A glycine sat at the heart of this binding site, a residue with no side chain set into one of the target's helices, next to an exposed strand. The target was a putative transposase from Methylocaldum marinum, possibly a single domain of it, and the binder was an 81-residue minibinder. Every structure and binding outcome below was predicted, and nothing was measured.

Target sequence: MDVQADEQWSYVARKKNQRWLWYAIDAATGCILSFVFGRRKEDVCEQLIANLRVFNIRTYYTDDWPSYAAFIPANQHVIGKKYTQKIENKNLLLRTRIKRLTRKTICFSKSELLHDGVIGLFINRHCFQLN

Starting binder: MKADDLIVSILPKTPKGSLQLSFTNLPAEYKGIFEPVETEDVRAEYEETEDKRTLKIVSNNVEALEKALEILAKAEEKFEQ

Structure prediction before any mutation:
């Protein structure tokens, strides 16, 4: 299995309170395999890569963000924006859907725990359980 | 004491479809607030090591998990500055 990984931001209450969504998709199908919310830091990236180890991955496609190289074995890591087009397209879809969700729930926008949890459940419905 | 260090992840599931939300690096004041979250449809697992507090909430019912998140968010409001 080959995967693409990327990160995108959202926010809680105000744009200065950014939460970063780190996730990976199956390069063949576009299905989301795992995702993690947190800061744009190594510990969050490490958690994503650890979550992916159950999938027996052959190749990781990422951009050149340094955190990926710290946790992905070099012989399995291919860097380049030309290899991550599918996940970049999914970023747009997720961003649009998340924006709609945040408009529906005022409490959602004020709590990092609620923000990350509700978005996580939404992604799971569309990518894990809904086929 | 900010939630900046909070890590939230969805762990991969078996085909049975149970969903697990994992909350890592919980602030210390959150330790006692997750007990009201546990119901017939939602299991809560709390683990504390020397440096980490982790809460996992598990259910095969997404609506029940959403209600559990609302309970946690209301409890969190008590600890807001």

That glycine was the target's Gly120, and the binder's Ile10 rested against it. The binder's first strand paired with the target's through backbone hydrogen bonds to Phe35 and Phe37, while its second helix lay along the target's helix from Leu113 to Arg125. Each variant was compared with the parent sequence, the best design up to that point.

## Positions 10 and 69

Mutating isoleucine 10 to phenylalanine and leucine 69 to phenylalanine was predicted to boost binding. Phe10 kept its backbone hydrogen bonds and its contacts with the target's Phe35 and Gly120, adding Phe37 and Leu121. Phe69 stayed on the target's Gly117 and Val118 and reached Leu113, Leu114 and Leu121. Flat rings probably suited the hollows left by the two glycines, though their contributions could not be separated. Both were carried forward.

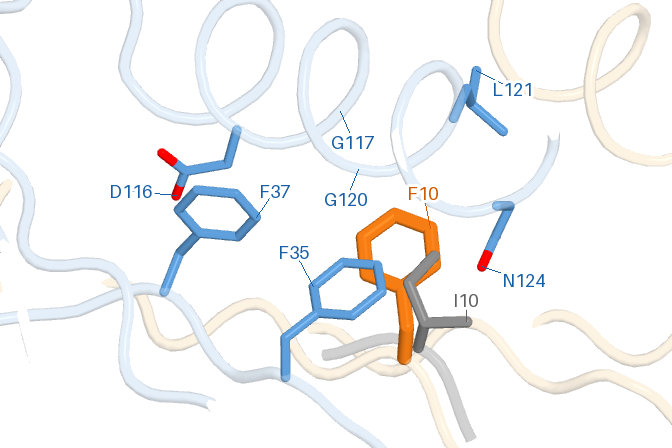
Isoleucine 10 to phenylalanine near the target's Phe35, Phe37 and Gly120, with the old side chain gray, the new one orange and target residues blue. The close-ups each come from a single predicted structure, whose polar contacts are dashed; the text follows the consensus of the predictions, so the two can differ.

## Positions 4, 6 and 10

The next variant changed aspartate 4 to tryptophan, leucine 6 to serine and phenylalanine 10 to asparagine, and was predicted to diminish binding. The binder shifted, and all three positions lost stable contact. Leu6 had leaned on the target's Glu112 and Leu113, so removing both it and the Phe10 ring plausibly took away hydrophobic support.

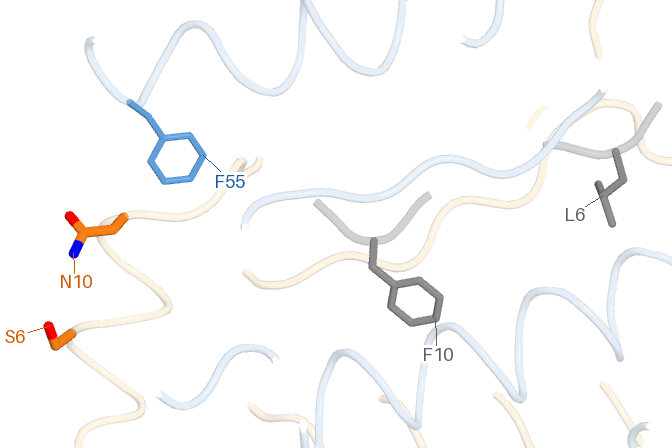
Phenylalanine 10 to asparagine and leucine 6 to serine, with the target's Phe55 and the old binder overlaid on the new pose.

## Positions 19 and 73

Leucine 19 to glutamate with alanine 73 to isoleucine left predicted binding essentially unchanged. Two glancing contacts firmed up: Glu19 hydrogen-bonded to the target's Asn124, and Ile73 pressed against its Leu114. Meanwhile, the binder's Phe69 let go of Leu114 and Val118. Neither mutation was kept.

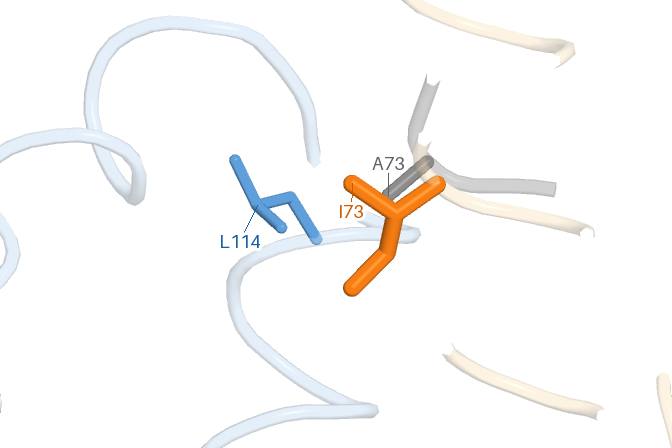
Alanine 73 to isoleucine beside the target's Leu114.

## Positions 10 and 69 again

Phenylalanine 10 to methionine and phenylalanine 69 to tyrosine were together predicted to diminish binding. Met10 held the target's Phe35 and gained Asn124, but lost Phe37, Gly120 and Leu121. Tyr69 retained the old packing and added hydrogen bonds to the backbone of the target's Leu113 and Leu114. Methionine may have filled the hollow less well, or burying the hydroxyl may have cost more than it returned.

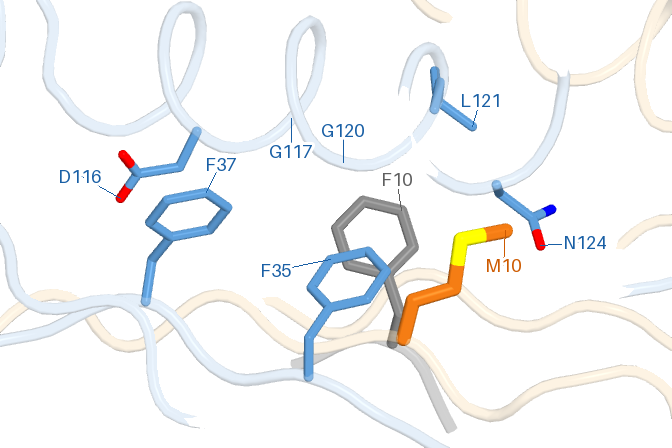
Phenylalanine 10 to methionine near the target's Phe35, Phe37, Gly120 and Asn124.

## Positions 6, 10 and 23

Binding was predicted to diminish with leucine 6 to glutamine, phenylalanine 10 to tryptophan and phenylalanine 23 to aspartate. The binder could not be placed reliably, leaving its new contacts unknown. Leu6 and Phe23 had both covered the target's Leu113, a poor partner for polar side chains, so tryptophan could not be judged alone.

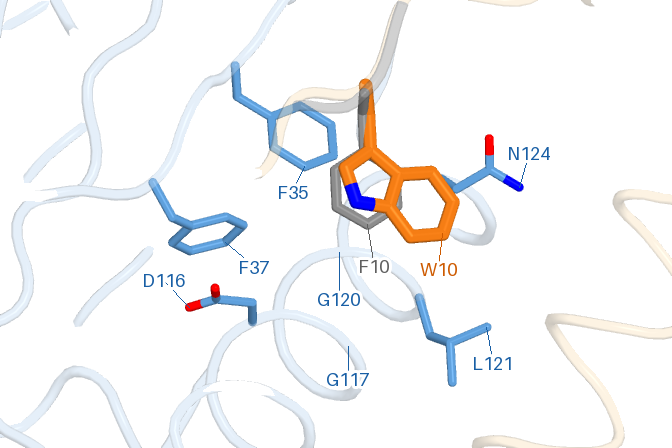
Phenylalanine 10 to tryptophan near the target's Phe35, Phe37 and Gly120.

## Positions 18 and 55

Changing the binder's serine 18 to glutamate and leucine 55 to valine was predicted to boost binding. Neither position touched the target consistently, before or after. Elsewhere, the binder's Ala73 settled onto the target's Leu114 as Phe69 left Leu114 and Val118. The contacts did not explain the gain, but both mutations joined the parent sequence.

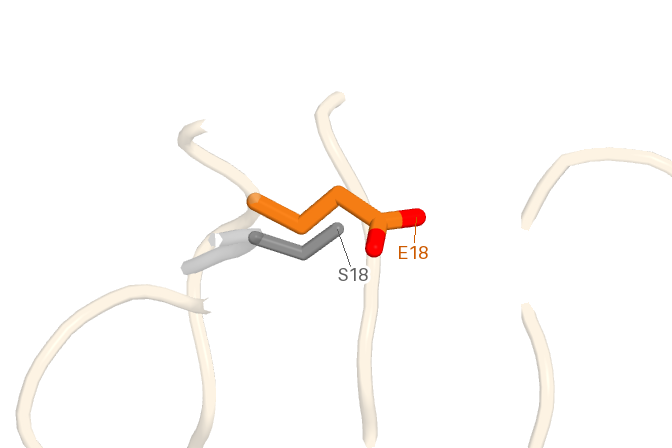
Serine 18 to glutamate, with the old binder overlaid on the new pose and no target residue near enough to draw.

## Positions 62 and 66

Valine 62 to isoleucine plus glutamate 66 to isoleucine made no real difference to predicted binding. The old residues had only brushed the target's Arg125 and Leu121, respectively. Ile62 now lay against Asn124 and Arg125, and Ile66 against Leu121 and Arg125. Extra hydrophobic bulk seemed to earn little at this partly polar edge, and the parent sequence stood.

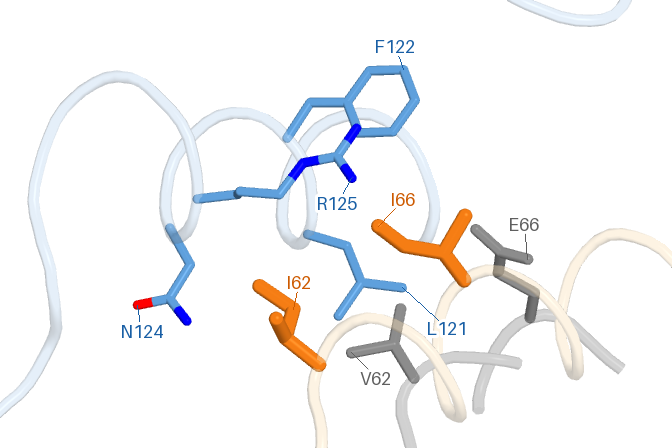
Valine 62 to isoleucine and glutamate 66 to isoleucine beside the target's Leu121, Asn124 and Arg125.

## Positions 9, 13 and 66

Serine 9 to glutamine, lysine 13 to methionine and glutamate 66 to methionine were predicted to diminish binding. Gln9 preserved a hydrogen bond to the target's Asn51 and added Val36 and Gln47. Met66 reached the target's Gly117 and Leu121, while position 13 traded Leu130 for a faint touch on Asn124. The binder's Phe10 lost its backbone hydrogen bonds to Ser34 and Phe35, suggesting that looser strand pairing outweighed the new packing.

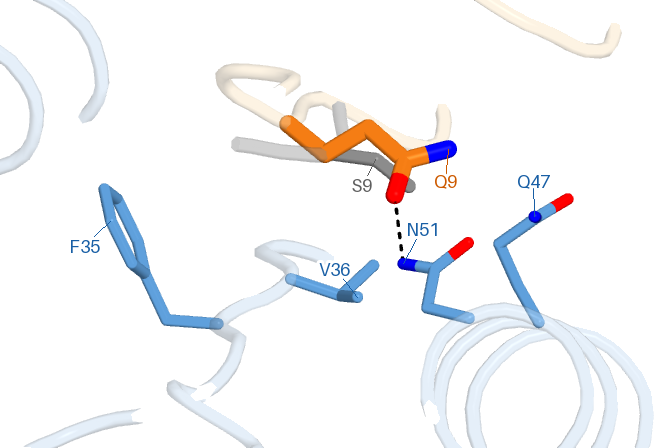
Serine 9 to glutamine near the target's Val36, Gln47 and Asn51.

## Positions 10 and 72

Combining phenylalanine 10 to asparagine with leucine 72 to histidine was predicted to diminish binding sharply. No dependable pose emerged. Leu72 had only grazed the target's Leu113, so the likelier cause was a small amide replacing the ring nestled against the target's Phe35 and Phe37.

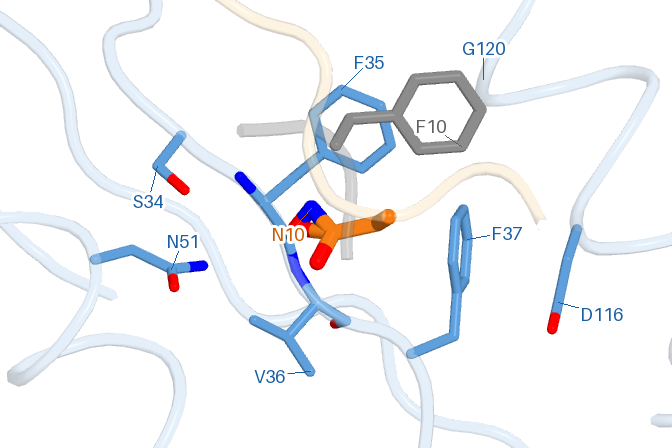
Phenylalanine 10 to asparagine near the target's Phe35, Phe37 and Gly120.

## Positions 8 and 13

With valine 8 to glutamate and lysine 13 to valine, predicted binding diminished steeply. The binder's placement was again uncertain. Val8 had paired with the target's Phe37 and packed against it, and Lys13 had touched Leu130. A carboxylate at position 8 would probably be partly buried near the target's Asp116, facing a like charge.

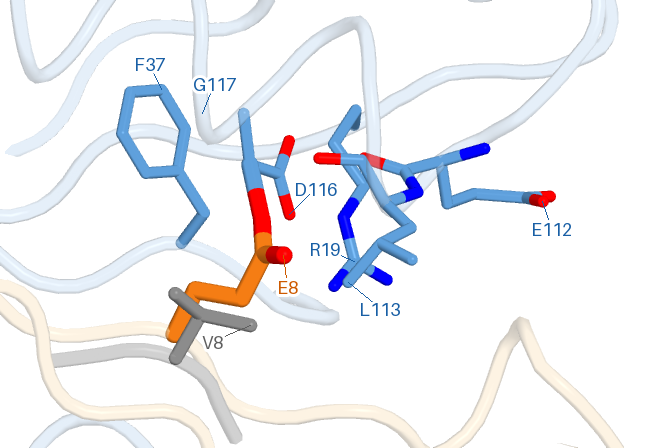
Valine 8 to glutamate near the target's Phe37, Glu112 and Asp116.

## Positions 5 and 77

Aspartate 5 to leucine, paired with glutamate 77 to leucine, was predicted to diminish binding. A salt bridge to the target's Arg39 became simple packing, and position 77 swapped a marginal contact with Lys110 for one with Leu114. The binder's Leu6, Phe10 and Pro12 also lost contacts. Leu5 may have offered too little in exchange for the charge pair.

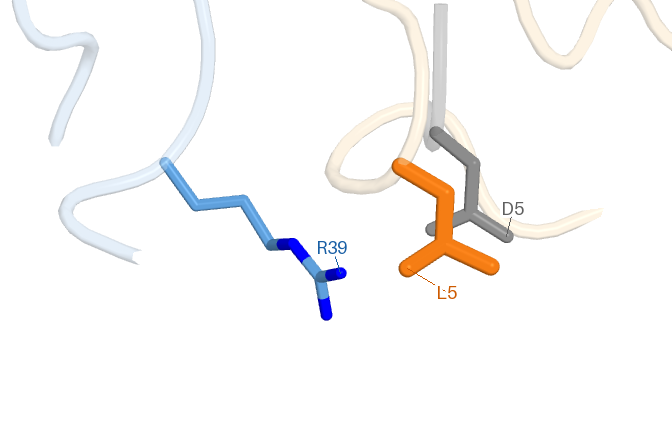
Aspartate 5 to leucine beside the target's Arg39.

## Positions 21, 62 and 70

Leucine 21 to valine, valine 62 to aspartate and glutamate 70 to lysine were predicted to boost binding. Where valine had skimmed the target's Arg125, Asp62 packed against it and formed a salt bridge. Positions 21 and 70 made no lasting target contact before or after, so the charge pair was the most plausible explanation, though it was never tested alone. All three were carried forward.

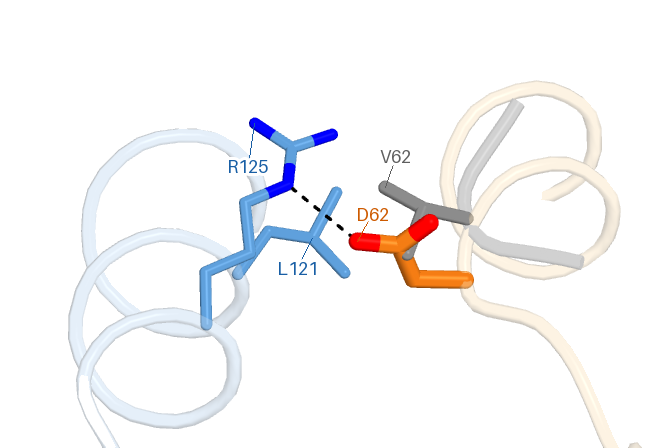
Valine 62 to aspartate beside the target's Leu121 and Arg125.

## Positions 10 and 76

Phenylalanine 10 to leucine with glutamate 76 to glycine was predicted to diminish binding greatly. Leu10 kept its backbone hydrogen bonds but packed only against the target's Phe35, giving up Phe37, Gly120 and Asn124. Gly76 lost glutamate's hydrogen bond to the target's Ser111 and its contact with Leu113, and the binder's Asp62 lost its salt bridge. Two anchors appeared to weaken at once, and glycine may also have loosened the helix.

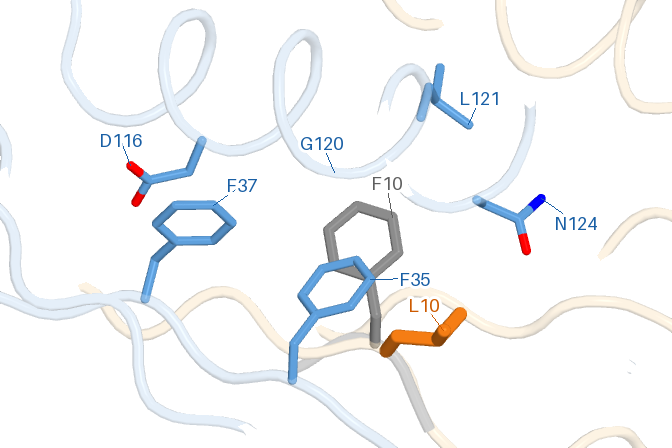
Phenylalanine 10 to leucine near the target's Phe35, Phe37, Gly120 and Asn124.

## Positions 7, 69 and 72

Isoleucine 7 to aspartate, phenylalanine 69 to asparagine and leucine 72 to isoleucine were also predicted to diminish binding heavily. The model found no convincing pose. Ile7 had rested on the target's Asp43, Val44 and Gln47, Phe69 on its Gly117, and Leu72 on its Leu113. An acid beside Asp43 and a small amide in place of the ring were both plausible culprits.

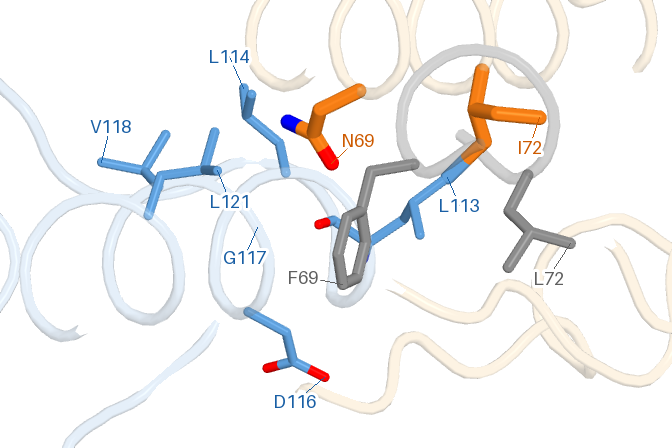
Phenylalanine 69 to asparagine and leucine 72 to isoleucine near the target's Leu113, Leu114 and Gly117.

## Positions 9 and 12

Predicted binding diminished when serine 9 was changed to tyrosine and proline 12 to phenylalanine. Tyr9 firmed up light contacts with the target's Val36, Gln47 and Asn51. Phe12, however, left proline's seat on the target's Ser34, Val54 and Phe55 for Asn124 and Phe128, and the binder's Phe10 lost its hydrogen bond to Ser34. Compact, rigid proline may have helped hold the end of the strand in place.

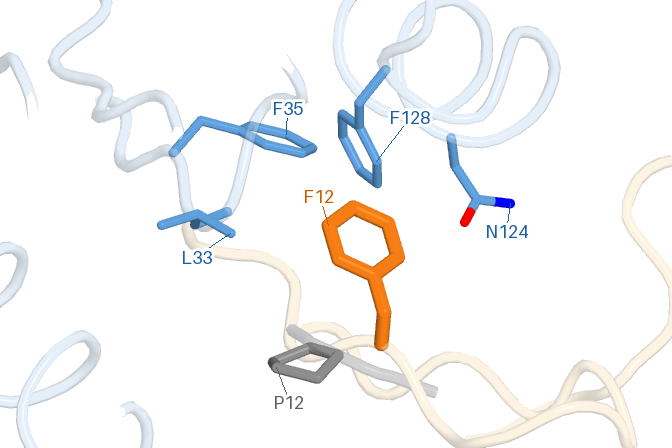
Proline 12 to phenylalanine near the target's Asn124 and Phe128, with the old binder overlaid on the new pose.

## Positions 5 and 72

Aspartate 5 to tyrosine and leucine 72 to glycine were predicted to boost binding. Tyr5 gave up the salt bridge but spread across the target's Gly38, Arg39, Lys41, Asp43 and Val44, hydrogen-bonding to Asp43. Gly72 retained only a trace of leucine's contact with the target's Leu113, which the binder's Phe69 picked up. A broad ring with a polar tip probably repaid the lost charge pair where leucine had not, although the glycine may have contributed. Both were kept.

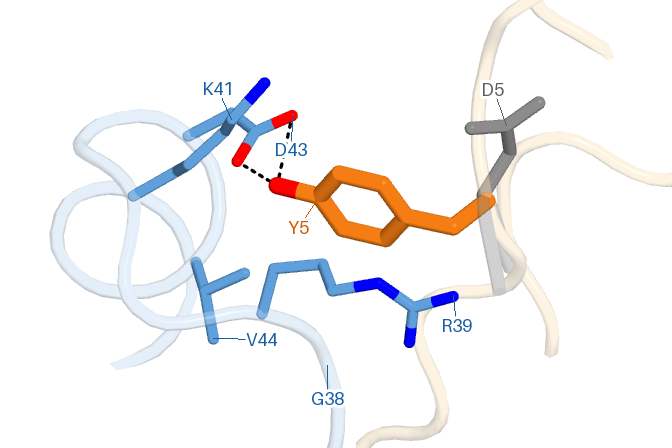
Aspartate 5 to tyrosine against the target's Gly38, Arg39, Lys41, Asp43 and Val44.

## What the target wanted

That last variant was the best overall, with a confidently modelled interface and far stronger predicted binding than the starting binder.

Final binder: MKADYLIVSFLPKTPKGELQVSFTNLPAEYKGIFEPVETEDVRAEYEETEDKRTVKIVSNNDEALEKAFKIGAKAEEKFEQ

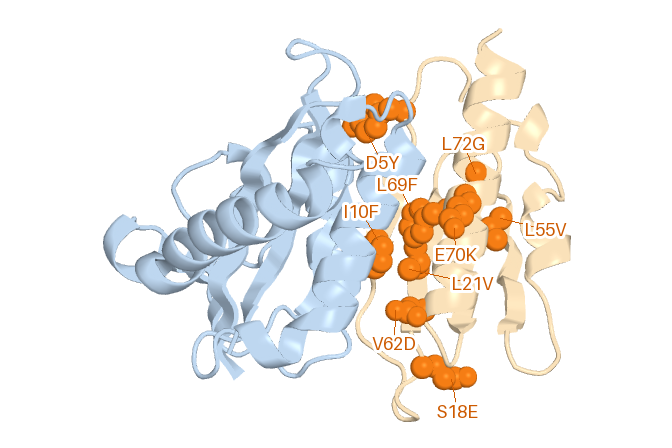
The final complex, with the target pale blue, the binder pale orange and side chains that differ from the start as orange spheres.

Since mutations always came in groups, individual preferences remained inferences. The predictions favored a binder strand paired through positions 8 and 10 with the target's Phe37 and Phe35, with hydrophobic residues at 6, 7 and 8 and proline at 12. They favored phenylalanine at 10 and 69, over the target's Gly120 and Gly117. Around that core, they favored the binder's Tyr5 across the target's Arg39 and Asp43, Asp62 against Arg125, and Glu76 hydrogen-bonded to Ser111.

The predictions disfavored variants that replaced either central phenylalanine, put acids at binder positions 7 or 8, or set polar residues at 6 and 23 against the target's Leu113. Larger side chains at 9 and 12 were also best avoided, as their added packing came with lost backbone hydrogen bonds along the strand.